A nanobody against a YbjN domain-containing protein

The surface this nanobody covered was mostly a set of strands and their neighbouring loops, where aromatic and other nonpolar side chains lay among charged ones. It belonged to a YbjN domain-containing protein from an unclassified Olsenella, and the sequence used may be just one domain of that protein.

Target: MTIKSSGATPLDGLTLGQGGTAFAPCDDDSSYAYYERAGAGCSVIYEQGDDHPYLRFSPNWMLPEGARDRRAWQRFVFGLEDDRALELRVDFSDGEVRYFYSGTPLEELDDIERSIDEGVEFVTSLYPDVVRFVGEQLAPA

Starting nanobody: QVQLVESGGGLVQAGGSLRLSCAASGFTSPMNYMAWYRQAPGKEREWVAAIIPAFREIKYADSVKGRFTISRDNAKNTVYLQMNSLKPEDTAVYYCYVISRGTYWGQGTQVTVSA

All structures here were computed, and each verdict rested on a predicted interface, with no affinity ever measured. Residues are numbered sequentially along each chain, without an antibody numbering scheme. Every mutant was built on the best design so far, the incumbent, and compared with it.

Mutant 1. Y33E with K59L gave a far poorer predicted binder. In CDR1, the binder's Y33 had rested against the target's A24, P25 and Y32 and hydrogen-bonded to the backbone of P25. In CDR2, K59 had lain along the target's C26 and D27, forming a salt bridge with the latter. The mutant had no reliable pose, so its contacts could not be read. A carboxylate in a largely nonpolar spot and a leucine facing an acid were both plausible liabilities.

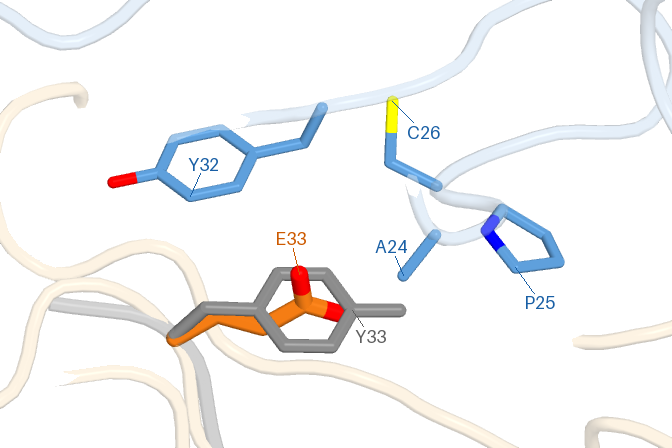
Y33E, overlaid on the incumbent's pose beside target A24, P25, C26 and Y32, with the old side chain in gray, the new one in orange and the target's residues in blue. In every panel, a dashed line is a polar contact in that particular model; some don't hold up in repeat predictions, and the text doesn't count them.

Mutant 2. Combining E57K and T103L also made predicted binding far poorer. The binder's E57, in CDR2, had formed a salt bridge with the target's R56, while T103, in CDR3, had touched target T21. Lysine could not keep that bridge and leucine added bulk, but with no dependable model of the complex, neither swap could be singled out.

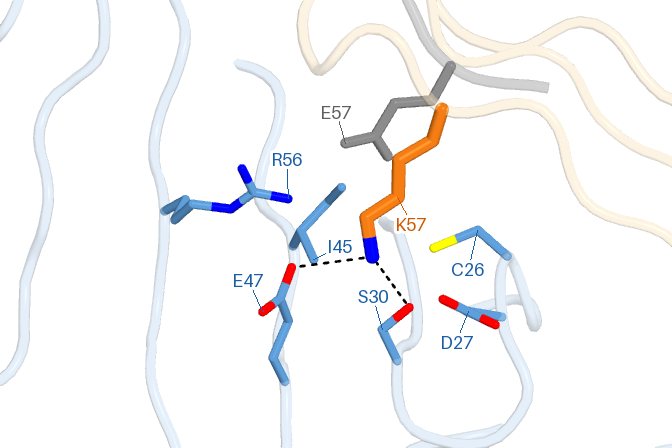
E57K with target C26, D27, S30, I45, E47 and R56.

Mutant 3. The nanobody carrying Y33H and I52R was a much poorer predicted binder. The binder's Y33 and its CDR2 neighbour I52 had both leaned on the target's Y32, with I52 also meeting C26. The swaps brought a smaller, more polar ring and a long, charged chain into this shared patch, probably a poor match for its greasy character. Where the mutant sat remained uncertain.

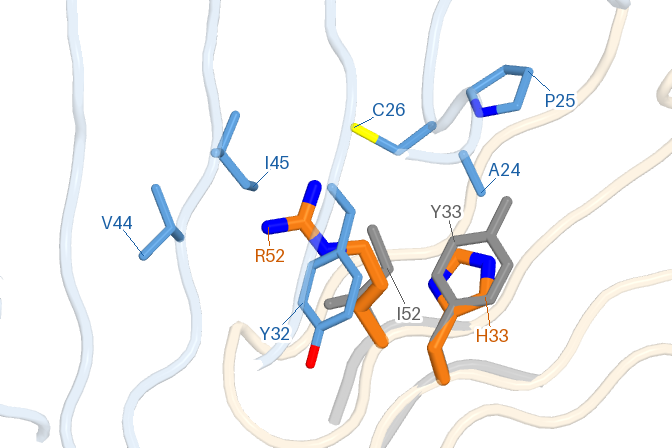
I52R and Y33H, overlaid on the incumbent's pose, with target A24, P25, C26, Y32, V44 and I45.

Mutant 4. F55Y and T103W together produced a far poorer predicted binder. The CDR2 residue F55 had nestled among the target's Y32, S43, I45, R56, F57 and S58. Tyrosine added only a hydroxyl, but in such close quarters that group may have lacked room or a partner. Tryptophan could equally have been too large beside target T21, and no trustworthy pose emerged to settle the matter.

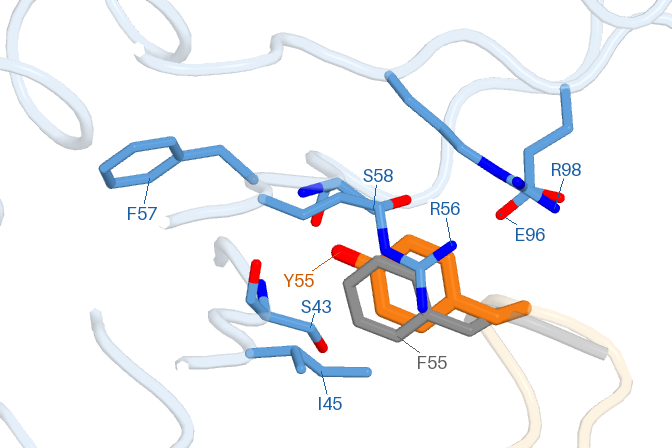
F55Y, overlaid on the incumbent's pose, with target S43, I45, R56, F57, S58, E96 and R98.

Mutant 5. With Y33I and R56E, the design was again a far poorer predicted binder. Isoleucine kept binder position 33 nonpolar but gave up the flat ring that had met target A24, P25 and Y32. The binder's own R56, in CDR2, had made a salt bridge with the target's D94, so glutamate there may have turned attraction into repulsion. The new contacts could not be modelled with confidence.

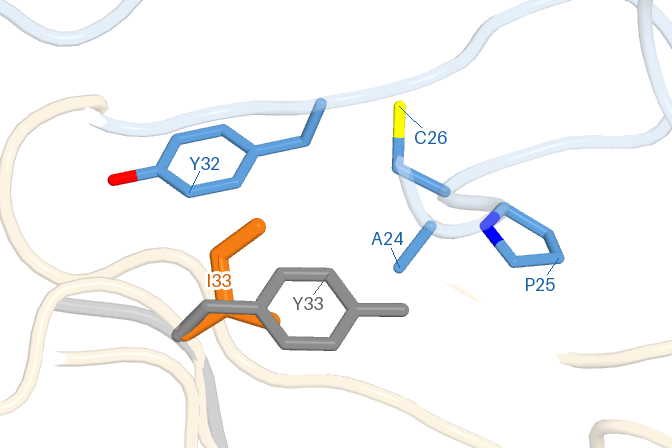
Y33I, overlaid on the incumbent's pose, with target A24, P25, C26 and Y32.

Mutant 6. Two CDR3 swaps, I99L and S100A, yielded a poorer predicted binder. The binder's I99 had pressed against target T21 and Y32, whereas S100 had only grazed T21 and Y34. Both changes were conservative, yet the pose became uncertain. Leucine branches farther from the backbone than isoleucine and perhaps fitted less well, though the loss of serine's hydroxyl could also have affected the loop.

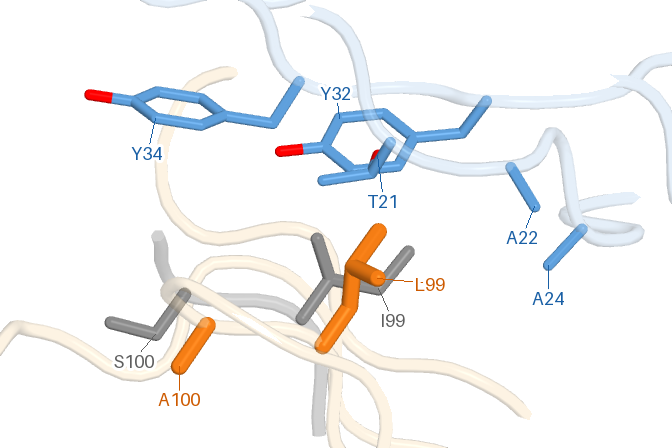
I99L and S100A with target T21, A22, A24, Y32 and Y34.

Mutant 7. Y33T paired with Y97G was a poorer predicted binder than the incumbent, and its placement was unreliable. Threonine was probably too short to cover the target's A24, P25 and Y32 as the ring had. The binder's Y97, at the base of CDR3, had merely brushed target A22 and A24, although replacing it with glycine might also have loosened the loop.

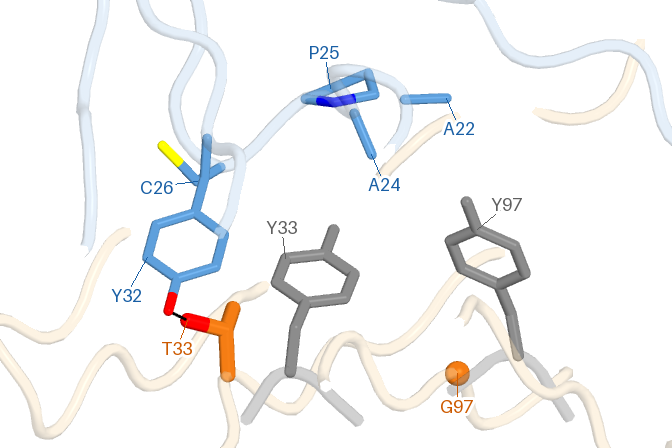
Y33T and Y97G with target A22, A24, P25, C26 and Y32.

Mutant 8. Introducing R56Y and S100Y left a far poorer predicted binder. The first swap removed the charge that the binder had paired with the target's D94. The second put a large ring where a serine had only skimmed target T21 and Y34. No convincing pose resulted, and a lost salt bridge or new crowding could each have been responsible.

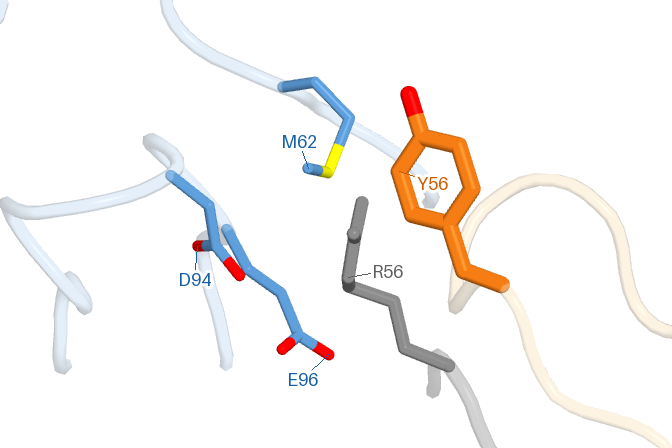
R56Y with target M62, D94 and E96.

Mutant 9. N32G and A54V made for a poorer predicted binder. In CDR1, the binder's N32 had touched target Y34 and shared a backbone hydrogen bond with target Y32. In CDR2, A54 had a backbone hydrogen bond with target S58. Glycine left no side chain to meet Y34, and valine may have crowded a close backbone approach, but the mutant's pose was too uncertain to check either idea.

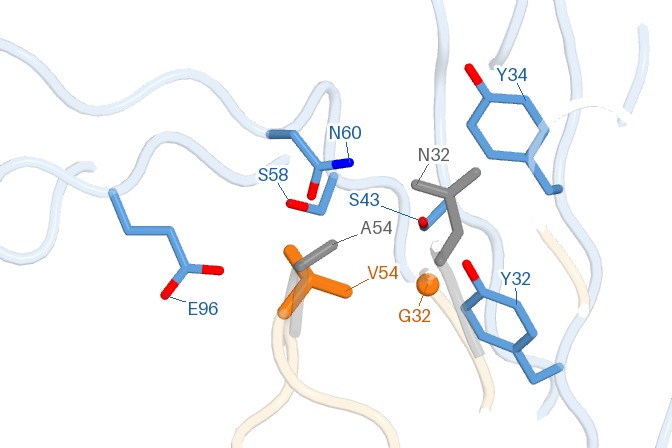
A54V and N32G with target Y32, Y34, S43, S58, N60 and E96.

Mutant 10. The pair N32H and T103G gave a better predicted binder and became the incumbent. The binder's H32 kept the backbone hydrogen bond with target Y32 and the packing against Y34, and added a hydrogen bond to Y34. G103 lost threonine's contact with target T21 and found no lasting replacement. A ring able both to pack and to hydrogen-bond seems well suited to a tyrosine, though the two swaps were never tested apart.

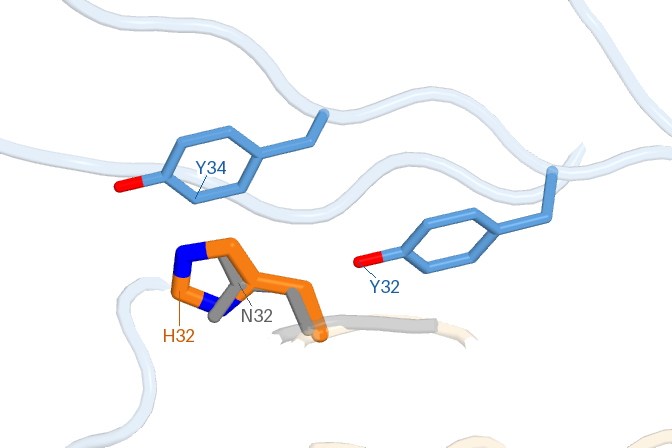
N32H with target Y32 and Y34.

Mutant 11. I52D with F55K was a far poorer predicted binder than the new incumbent. The binder's I52 had covered target C26 and Y32, and F55 had filled the site around I45 and S58, by now reaching R98 too. Charging both positions probably made them costly to bury, especially with lysine near the target's R56 and R98. The model could not place this mutant reliably.

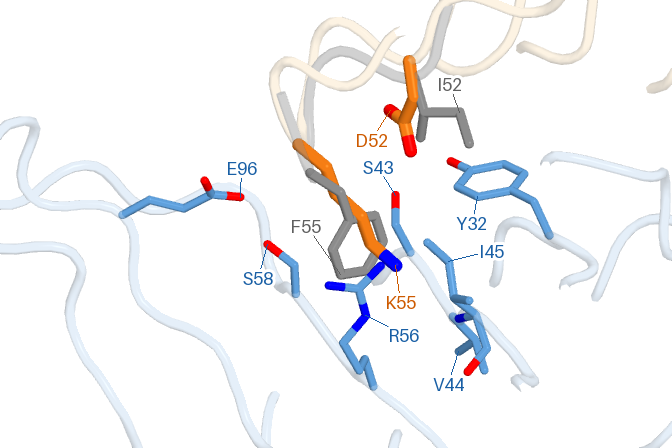
F55K and I52D, overlaid on the incumbent's pose, with target Y32, S43, V44, I45, R56, S58 and E96.

Mutant 12. Y33V and G102T resulted in a much poorer predicted binder, with no settled pose. Like isoleucine and threonine before it, valine offered a branched side chain where a broad ring had met target A24, P25 and Y32. The binder's G102, in CDR3, had hardly touched target T21, but threonine may have restricted the loop's shape.

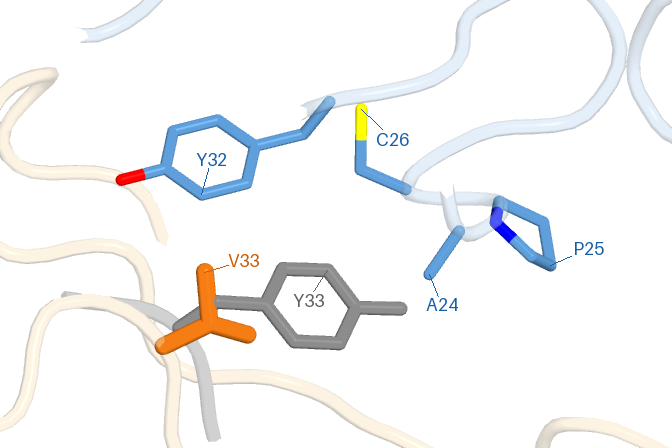
Y33V with target A24, P25, C26 and Y32.

Mutant 13. Y33F together with E57R was a far better predicted binder, and took over as incumbent. The binder's F33 lay against target A24, C26 and Y32, giving up tyrosine's contacts with P25, while framework Y37 gained a hydrogen bond to the P25 backbone. Binder A50 now met target C26 as K59 left it, and A54 regained its backbone bond with target S58. This suggested that position 33 needed the six-membered ring more than the hydroxyl. The binder's R57 traded the salt bridge for packing on target I45, despite the like charge of target R56 nearby. Positive charge alone was therefore an unlikely explanation for mutant 2. How the gain divided between the swaps remained unknown.

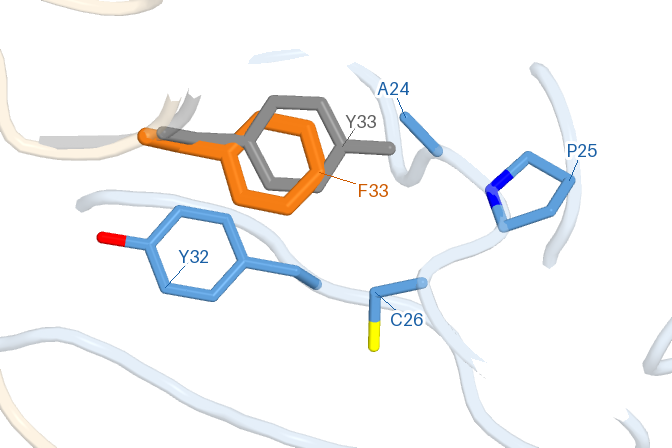
Y33F with target A24, P25, C26 and Y32.

Mutant 14. Adding M31I and P53V made a better predicted binder still, and both swaps were kept. Binder position 31, in CDR1, had no persistent target contact before or after, and V53, in CDR2, only brushed target N60, which proline had not steadily touched. Elsewhere, F55 gained a backbone hydrogen bond with target E96 and R101 gained packing on target E36, while H32 lost its backbone bond with target Y32. The swapped residues' own contacts did not explain the improvement, which may have come from adjusted loop shapes.

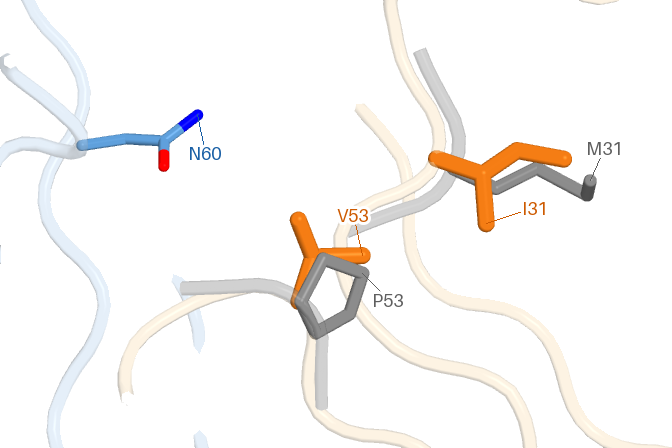
P53V and M31I with target N60.

Mutant 15. H32P, combined with the reversion R57E, gave a poorer predicted binder. The binder's P32 still touched target Y34 but could not hydrogen-bond to it. E57 restored the salt bridge with target R56 and lost the packing on I45, and F55 lost its backbone bond with target E96. Evidently the recovered charge pair did not make up for the combined losses.

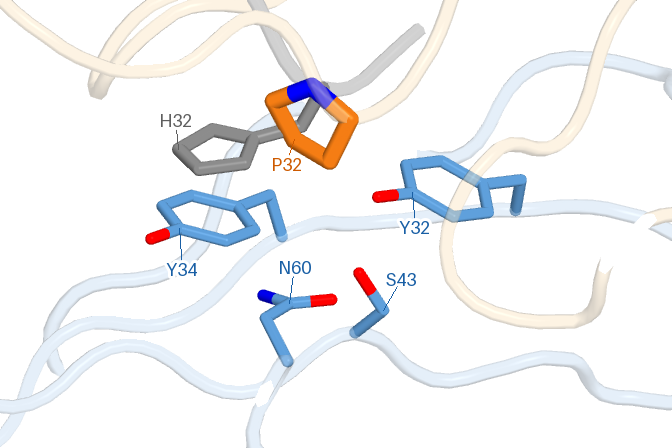
H32P with target Y32, Y34, S43 and N60.

Mutant 16. R56E with K59H was a far poorer predicted binder. The binder's R56 had formed salt bridges with target D91 and D94 and a hydrogen bond with S93, whereas E56 held no stable contact. H59 touched target C26 and D27, with a hydrogen bond to D27 replacing the salt bridge. The binder's F55 and R57 picked up contacts with target E96, but F55 lost its backbone bond there and its packing on target R56 and F57. Reversing the charge beside an acidic patch was the likelier culprit, consistent with mutants 5 and 8, though it was never tested alone.

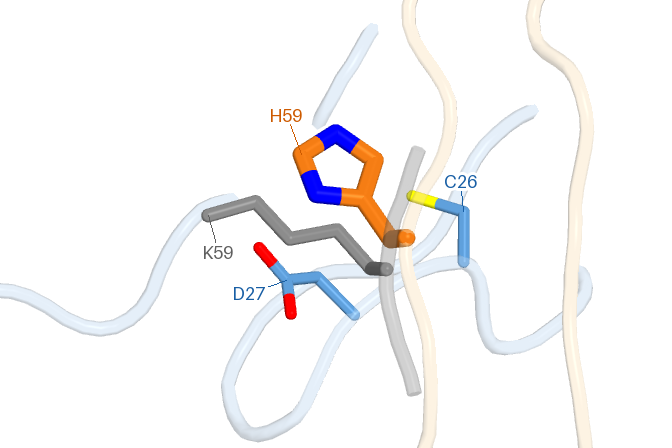
K59H with target C26 and D27.

The best design overall was mutant 14, carrying M31I, N32H, Y33F, P53V, E57R and T103G. It had a confidently modelled interface and was a far better predicted binder than the starting nanobody.

Final nanobody: QVQLVESGGGLVQAGGSLRLSCAASGFTSPIHFMAWYRQAPGKEREWVAAIIVAFRRIKYADSVKGRFTISRDNAKNTVYLQMNSLKPEDTAVYYCYVISRGGYWGQGTQVTVSA

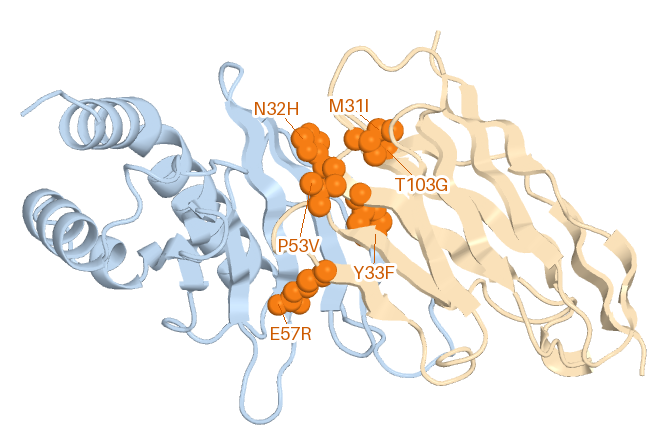
The whole final complex, with the target in pale blue, the binder in pale orange and the side chains that differ from the start as orange spheres.

Because the swaps came in pairs, the lessons for single positions remained inferences. The predictions favored a nonpolar centre, with binder F33 and I52 on target C26 and Y32, F55 in the site around I45, and I99 against T21, Y32 and Y34. Framework Y37 and W47 supported it at target P25, although they were never varied. At binder position 32 the predictions favored histidine, which could hydrogen-bond to target Y34, and at 57 an arginine that could reach target I45.

Around that centre, the favored design set positive side chains against the target's acids: R56 at D91 and D94, K59 at D27, and the unvaried R101 at E36. The predictions argued against smaller or charged residues at binder position 33, charges at 52 and 55, and losing the positive charge at 56 or 59. More tentatively, they also disfavored extra bulk at CDR3 positions 100, 102 and 103.